Student: The target is an ABM domain-containing protein from Sphingomonadales.

Target sequence: MQNLVFVRFFPKEGAFDRVKAILETMVENTRTEPGCLVYDLYEVKDPEGNGGVLGLVEQYRDDAALLAHREYQYYKDYRATIMDYLRAPIEVNLLNPIDVR

Starting nanobody, numbered sequentially: QVKLEESGGGLVQAGGSLRLSCAASGRTSEINAMGWFRQTPGKERELVAAIKMISGSTHYADSVKGRFTISRDNAKSTVYLQMNSLKPEDTAVYYCAALAYGSDLNYWGPGTQVTVSS

Co-folded model of the target and the binder:
């Protein structure tokens, strides 16, 4: 049973690199979690090829692993810090599998 | 925007049974999964059991398999933990937790005390 999560971050003007750095620390920390299968960071491009949005693709073994991820101190620290650099709320989508390997 | 409230805790002798309830209110249609964690003083919360609200799929910690059963009533937005064959080591505060679609936050209830006397 897998939990795939898509996340998007919308940095304020001038804050892209700061948001990226915060998320790079989260990548390092989250990949150490026993229940984390995937935690990959991307720049998201619009149809015109413009960037400025950061994205995460996350995958967890089960719901308990996702709950545990959000209870680590480094998760709480990142969330407290990153919100100052965003122009919009963090966009979170939990995906229910239909046809996945 | 989701509120959780546990009930059913209390004092019970070893070998006995208790049934915990967790009622969800607010935007309950957003809830993907609910579960139970427990915590003893000085230790971190540990998972006990979880259930997917739509599919009914369940997960249990090894320490409770065969003794505890999680179930749901979607009409009432409520989950239950039936605890049988209780042991003194099951003594803890039991917390209900929920995962919601579109949220990067966990939701927790205030907790209910379960005490198992030998």
């Amino acid at each position: 049973m897998q939990n795939l999560v898509f996340v998007r971050f919308f940095p304020k003007e001038g804050a892209f690199d700061r948001v990226k750095a915060i998320l790079e620390t989260m990548v390092e920390n989250t990949r150490t979690e026993p229940g984390c299968l995937v935690y990959d960071l991307y720049e998201v491009k619009d149809p015109e090829g413009n960037g400025g949005v950061l994205g995460l693709v996350e995958q967890y073994r089960d719901d308990a692993a996702l709950l545990a991820h959000r209870e680590y101190q480094y998760y709480k620290d990142y969330r407290a810090t990153i919100m100052d650099y965003l122009r919009a709320p963090i966009e979170v989508n939990l995906l229910n599998p239909i046809d996945v390997r | 925007q989701v509120k959780l409230e546990e009930s059913g805790g209390g004092l019970v002798q070893a070998g006995g049974s208790l049934r915990l309830s967790c009622a969800a209110s607010g935007r309950t249609s957003e809830i993907n999964a609910m579960g139970w964690f427990r915590q003893t003083p000085g230790k971190e919360r540990e998972l006990v059991a979880a259930i997917k609200m739509i599919s009914g799929s369940t997960h249990y910690a090894d320490s409770v398999k065969g003794r505890f059963t999680i179930s749901r009533d979607n009409a009432k937005s409520t989950v239950y933990l039936q605890m049988n064959s209780l042991k003194p080591e099951d003594t803890a505060v039991y917390y209900c937790a929920a995962l919601a679609y579109g949220s990067d936050l966990n939701y927790w209830g205030p907790g209910t005390q379960v005490t198992v006397s030998s």

Every structure and outcome here is computed, not measured.

What does Ala33Tyr/Leu105Asp do? The binder's Ala33, in CDR1, grazes target Asp63, and its Leu105, in CDR3, rests against target Arg79.

Tutor: The pair is predicted to be strongly deleterious. No reliable pose emerges, so either substitution could be responsible. The starting design remains our template, the best so far, on which each round builds.

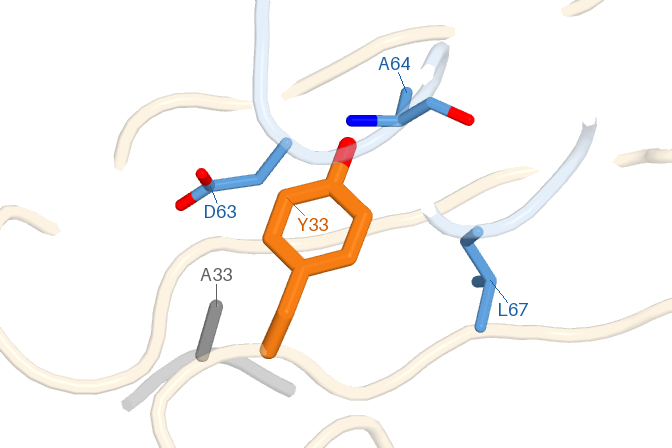
Ala33Tyr near target Asp63, Ala64 and Leu67, with the old side chain gray, the new one orange and target residues blue. The close-ups each come from a single predicted structure, whose polar contacts are dashed; only those that persist from model to model count as bonds in the text.

Student: And Ala33Gln/Ala100Val? Ala100, in CDR3, only brushes target Leu94.

Tutor: Predicted binding is much weaker, again without a dependable pose. Both rounds enlarge Ala33, so room there may be limited, though neither changes it alone.

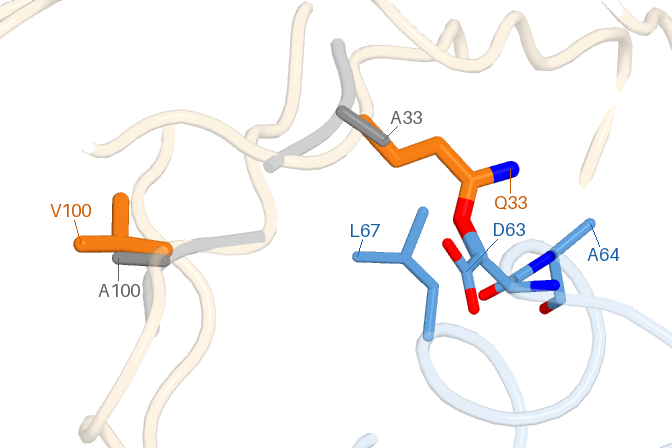
Ala33Gln/Ala100Val with target Asp63, Ala64 and Leu67.

Student: Next is Leu99Ser/Ser103Gly, in CDR3. Leu99 lies against Asp63, Leu66 and Leu67 on a target helix, and Ser103's backbone hydrogen-bonds to target Arg70.

Tutor: This ranks far lower, and its placement is uncertain. Serine would give up hydrophobic cover of the target's leucines, and glycine could loosen the loop.

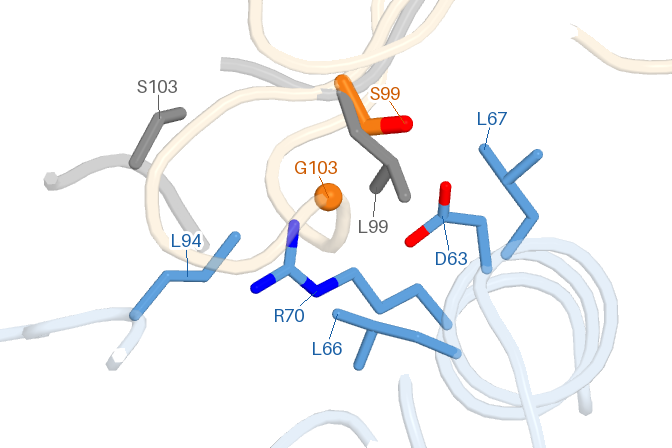
Leu99Ser/Ser103Gly overlaid on the template's pose, with target Asp63, Leu66, Leu67 and Arg70.

Student: What about Tyr101Lys/Ser103Trp? Tyr101, also in CDR3, lightly touches target Leu94 and Asn96.

Tutor: It is expected to hurt badly. There is no trustworthy pose to show whether the added charge or the bulky ring is at fault.

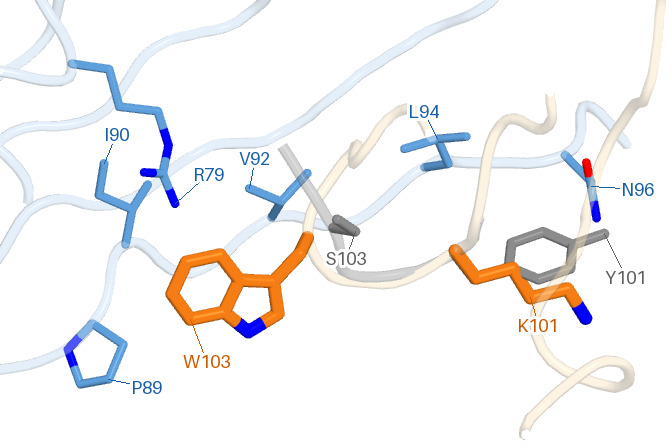
Tyr101Lys/Ser103Trp overlaid on the template's pose, with target Arg79, Val92, Leu94 and Asn96.

Student: Leu99Tyr/Ser103Ala returns to the residues meeting the target's leucines and Arg70. How does it fare?

Tutor: The modelled interaction gets much weaker, with no settled pose. Tyrosine may be too large for leucine's place, but Ala103 could contribute too.

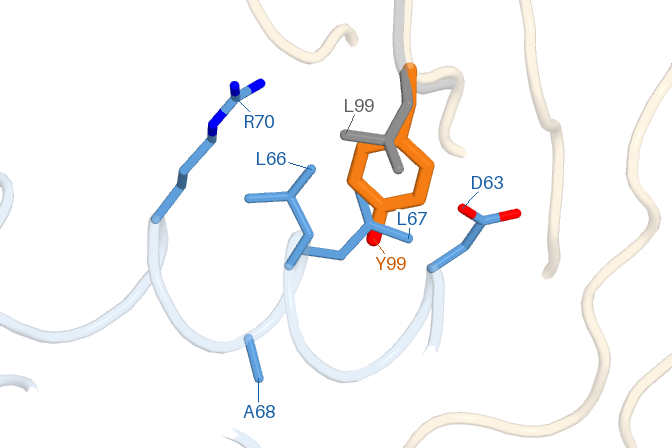
Leu99Tyr overlaid on the template's pose, with target Asp63, Leu66, Leu67 and Arg70.

Student: Then Asp104Pro/Leu105Glu, in CDR3? Both old residues lie against target Arg79. Asp104 also forms a salt bridge with it and a backbone hydrogen bond to target Tyr75.

Tutor: Predicted binding is weaker. Pro104's backbone bonds to target Arg70 and Tyr75, the residue packs against Arg79 and Val92, and Glu105 takes over the salt bridge. Elsewhere, binder His59 and Tyr101 gain contacts, while Lys52 stops packing against target Met1. Perhaps the relocated charge cannot replace Asp104, or proline constrains the loop.

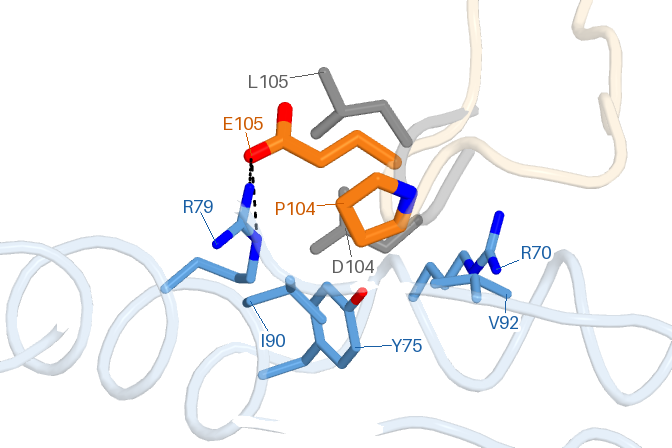
Asp104Pro/Leu105Glu with target Arg70, Tyr75, Arg79 and Val92.

Student: How about Asn32Asp/Leu105Phe? Asn32, in CDR1, sits against target Leu94.

Tutor: That ranks lower. Both new residues keep their predecessors' packing, but Asp32 brings a negative charge close to target Asp63, so repulsion is a plausible cause. Binder Lys52 also loses its packing against target Met1.

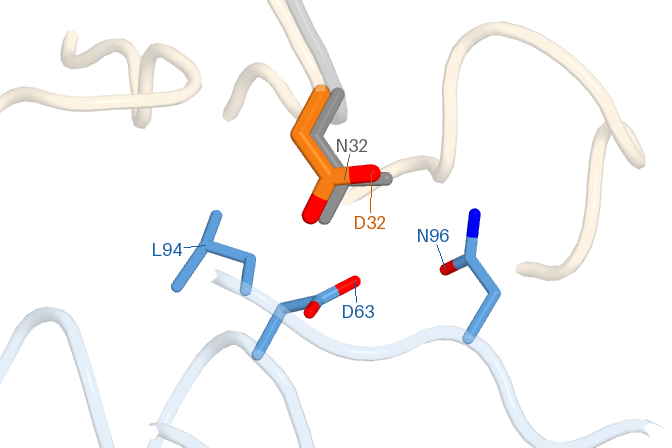
Asn32Asp with target Asp63, Leu94 and Asn96.

Student: And His59Tyr/Ser103Asp? His59, in CDR2, just reaches target Asp62, while Ser103 has its backbone bond to target Arg70.

Tutor: The combination is predicted to be deleterious. The pose is too uncertain for contacts to explain why.

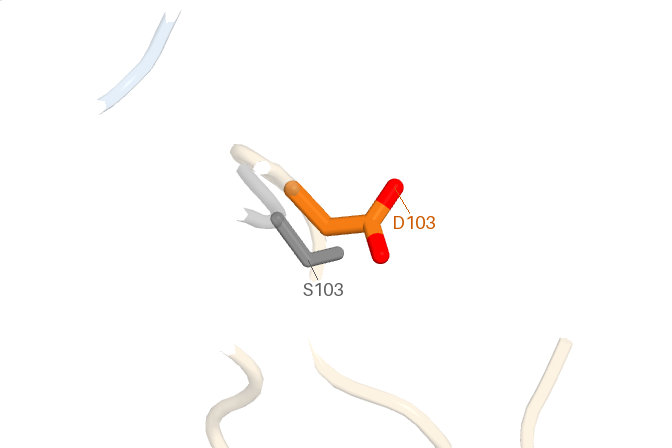
Ser103Asp, with no target residue close enough to be drawn.

Student: What of Leu105Phe/Asn106Val? Asn106, in CDR3, hydrogen-bonds to target Glu71 and the backbone of Leu67, and packs against Leu67 and Arg70.

Tutor: This is expected to hurt greatly, and no reliable pose remains. Phe105 allowed a pose earlier, so suspicion falls on Val106, whose side chain cannot hydrogen-bond.

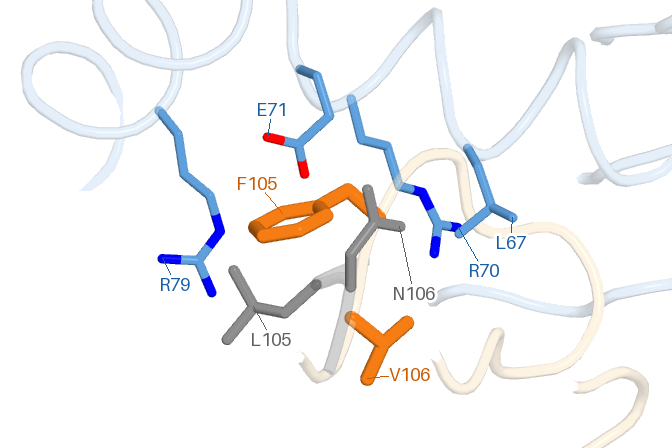
Leu105Phe/Asn106Val overlaid on the template's pose, with target Leu67, Arg70, Glu71 and Arg79.

Student: Suppose we take Ser103Thr/Leu105Glu, at the contacts with target Arg70 and Arg79.

Tutor: It is predicted to be neutral, so the template stays. Thr103 keeps the backbone bond, Glu105 trades packing for a salt bridge with Arg79, and binder Tyr101 settles against target Leu94. Glu105 being tolerated here points to Pro104 as the earlier problem.

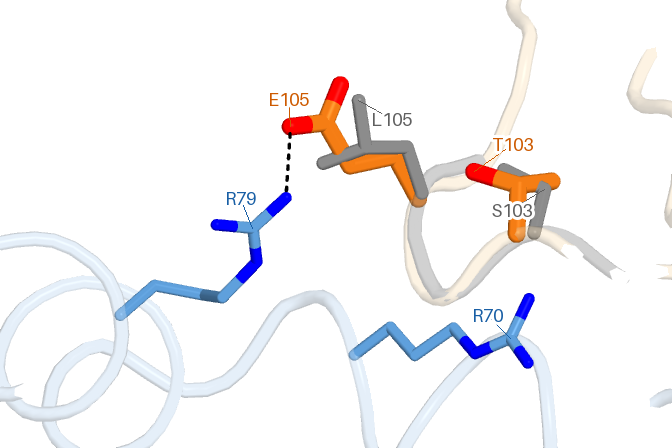
Ser103Thr/Leu105Glu with target Arg70 and Arg79.

Student: What about Lys52Arg/Ser55Asn, in CDR2? Lys52 packs against target Met1, hydrogen-bonds to Asn3 and forms a salt bridge with Asp63. Ser55 has no stable contact.

Tutor: The modelled interaction gets stronger, and this becomes the template. Arg52 keeps the salt bridge and now packs against Asp63 instead of reaching Met1 and Asn3. Binder Ala50 and His59 close onto target Ala64, and His59 hydrogen-bonds to target Asp62. Asn55 makes no steady contact, so arginine's broad, flat charged group is the likelier cause, though it is not isolated.

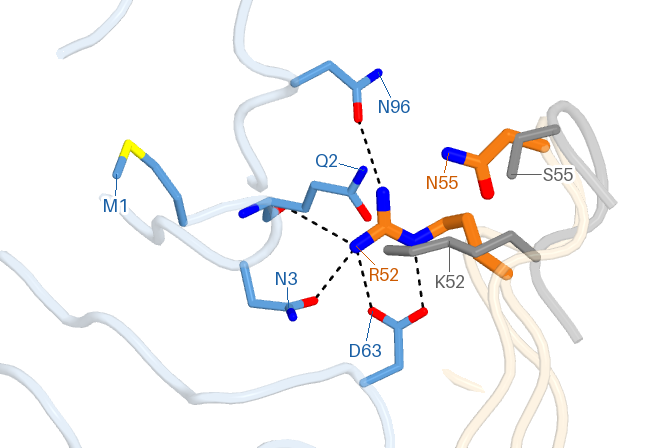
Lys52Arg/Ser55Asn with target Met1, Asn3 and Asp63.

Student: And Tyr101Leu/Leu105His? In this template they rest on target Leu94 and Arg79, respectively.

Tutor: Predicted binding is about the same, and neither is kept. Leu101 still packs against Leu94, while His105 only skims target Arg70, Tyr75 and Arg79. Both positions seem to allow some variety.

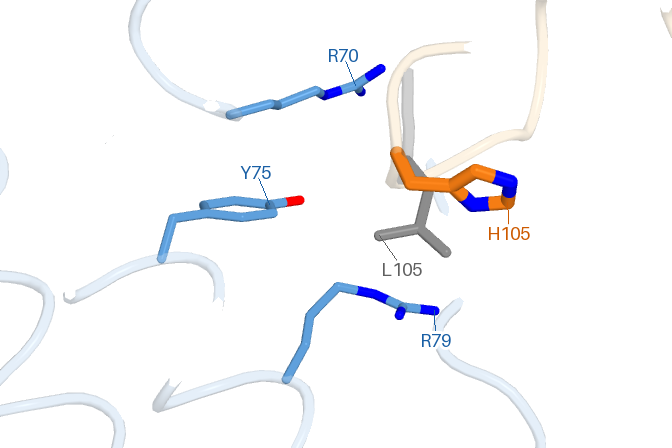
Leu105His with target Arg70, Tyr75 and Arg79.

Student: Next comes Leu99Val/Leu105Lys. Leu99 now spans target Asp63, Leu66, Leu67 and Arg70.

Tutor: The pair ranks lower. Val99 packs only against Leu67, and Lys105 makes glancing contact with target Arg70 and Arg79. Valine is probably too short, and lysine's positive charge may suit those arginines poorly.

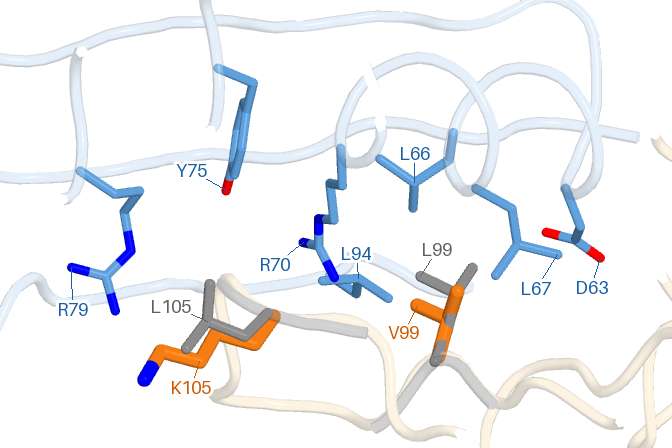
Leu99Val/Leu105Lys with target Asp63, Leu66, Leu67, Arg70 and Arg79.

Student: How does Met34Val/Leu99Ile compare? Met34, in CDR1, has no lasting target contact, and Leu99 covers that same patch.

Tutor: It is predicted to be beneficial, and both enter the template. Ile99 packs against target Asp63, Leu66 and Leu67, though not Arg70, and Val34 brushes Leu67. Isoleucine may fit better while keeping the reach valine lacks, or Val34 may adjust the support beneath the loops. The contacts don't decide it.

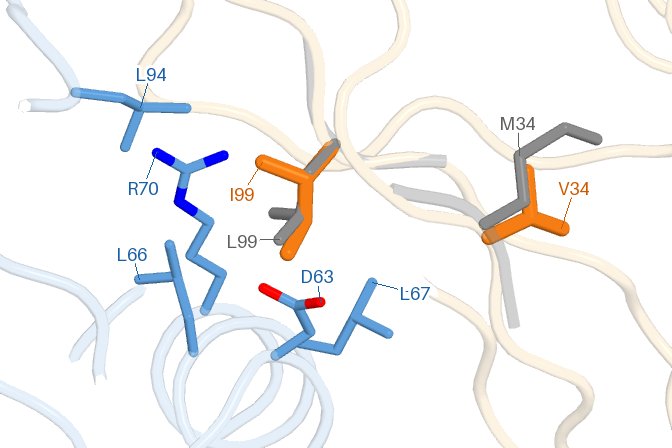
Met34Val/Leu99Ile with target Asp63, Leu66, Leu67 and Arg70.

Student: Then Asn55Ser/Gly102Asp? Asn55 now grazes target Met1, and Gly102, in CDR3, grazes target Val92.

Tutor: The modelled interaction gets weaker. Ser55 has no steady contact, Asp102 still only grazes Val92, and binder Asn32 loses a hydrogen bond it has in the template, to target Asp63. The loop may need glycine's flexibility, or a charge may be unwelcome beside valine.

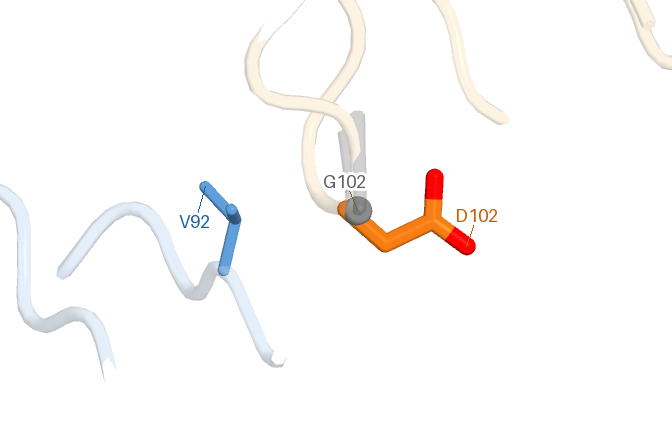
Gly102Asp with target Val92.

Student: What does Asn32Gln/Asn106Ser do? Asn32 bonds to target Asp63 and lies against Leu94, and Asn106 bonds to target Leu67 and Glu71.

Tutor: Predicted binding is far weaker. Gln32 preserves its predecessor's contacts, but Ser106 loses the hydrogen bonds and only brushes target Leu67 and Arg70. Together with the valine result, this suggests position 106 needs asparagine's reach and polar amide.

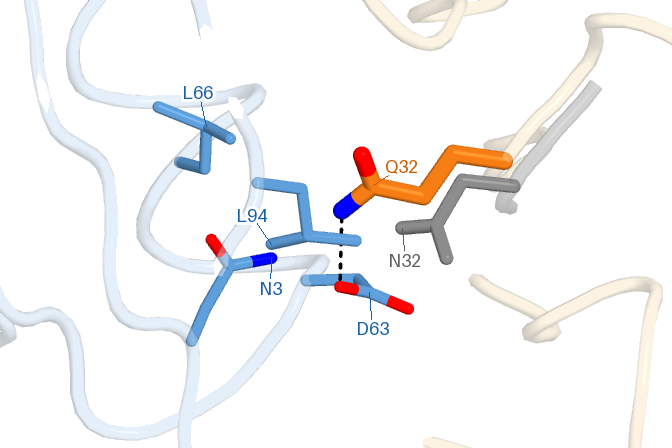
Asn32Gln with target Asn3, Asp63, Leu66 and Leu94.

Student: And Asn32His/Ser103Arg? That changes the residue meeting target Asp63 and Leu94, and the one whose backbone bonds to target Arg70.

Tutor: It ranks far higher and becomes the template. His32 keeps the old contacts and adds a hydrogen bond to target Asn3, plausibly because its ring offers polar nitrogens along with a packing surface. Arg103 shows only the same backbone bond, so contacts don't reveal its contribution, and neither substitution can take sole credit.

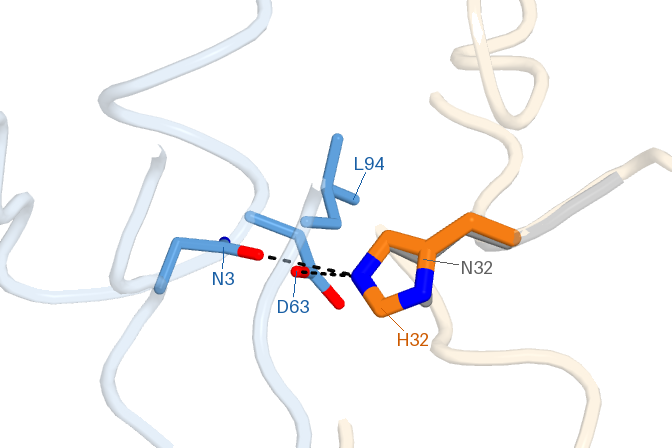
Asn32His with target Asn3, Asp63 and Leu94.

Student: What about Tyr101Leu/Asp104Pro? Tyr101 lies against target Leu94, and Asp104 holds target Tyr75 and Arg79.

Tutor: This is predicted to be strongly deleterious. Leu101 keeps its packing, and Pro104 meets target Arg70, Tyr75, Arg79 and Val92, but the salt bridge is gone. Binder Asn106 stops packing against target Leu67, while Asn55 gains target Met1. Leu101 was tolerated before, so proline is the likelier cause.

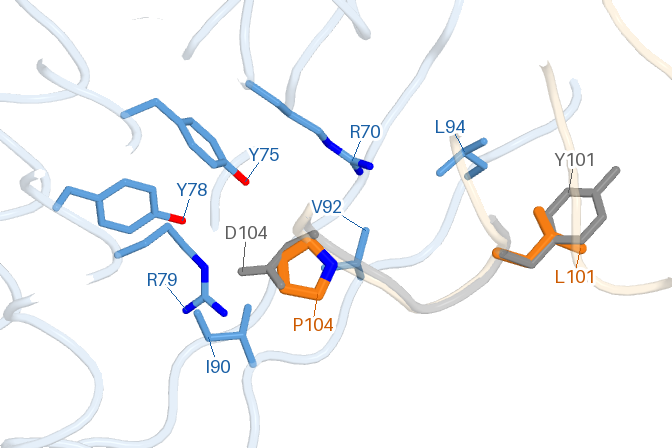
Tyr101Leu/Asp104Pro with target Arg70, Tyr75, Arg79, Val92 and Leu94.

Student: And Arg103Ser/Asp104Pro, at the backbone bond to target Arg70 and the salt bridge to target Arg79?

Tutor: It is expected to hurt substantially. Ser103 keeps the backbone bond, and Pro104 again adds contacts without a salt bridge. Every Pro104 variant ranks lower, which suggests Asp104 matters, though losing Arg103 may add to the cost.

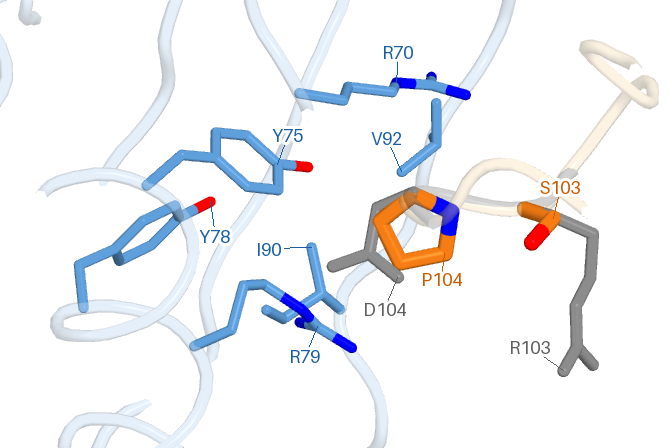
Arg103Ser/Asp104Pro with target Arg70, Tyr75, Arg79 and Val92.

Student: Which design is best overall?

Tutor: The one carrying Asn32His/Met34Val/Lys52Arg/Ser55Asn/Leu99Ile/Ser103Arg. It ranks far higher than the start, and its predicted interface is confident.

Its sequence: QVKLEESGGGLVQAGGSLRLSCAASGRTSEIHAVGWFRQTPGKERELVAAIRMINGSTHYADSVKGRFTISRDNAKSTVYLQMNSLKPEDTAVYYCAAIAYGRDLNYWGPGTQVTVSS

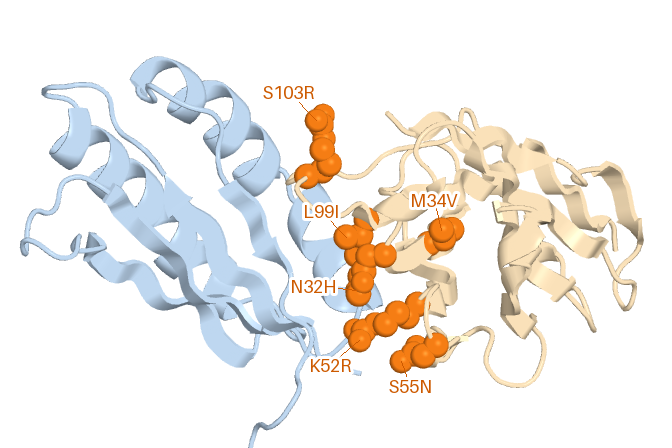
The whole final complex, with the target pale blue, the binder pale orange and side chains that differ from the start as orange spheres.

Student: So what does this target want from a binder?

Tutor: The predictions favor polar partners around target Asp63: binder Arg52 for the salt bridge, and His32, which also reaches target Asn3 and Leu94. Binder His59 bonds to neighboring target Asp62. Target Leu66 and Leu67 suit a medium-sized hydrophobic residue at binder position 99, isoleucine or leucine, with framework Phe37 and Leu47 also covering Leu67.

Farther along, they favor binder Asn106 bonding to target Leu67 and Glu71, framework Trp108 also holding Glu71, and Asp104 pairing with target Arg79. Position 103 bonds to target Arg70 through its backbone and carries arginine in the best design. Positions 101 and 105 are more forgiving.

Since the substitutions come in pairs, the cautions are inferences. The predictions argue against a negative charge at binder position 32, larger residues at 33, small or aromatic residues at 99, proline at 104, and giving up the asparagine at 106.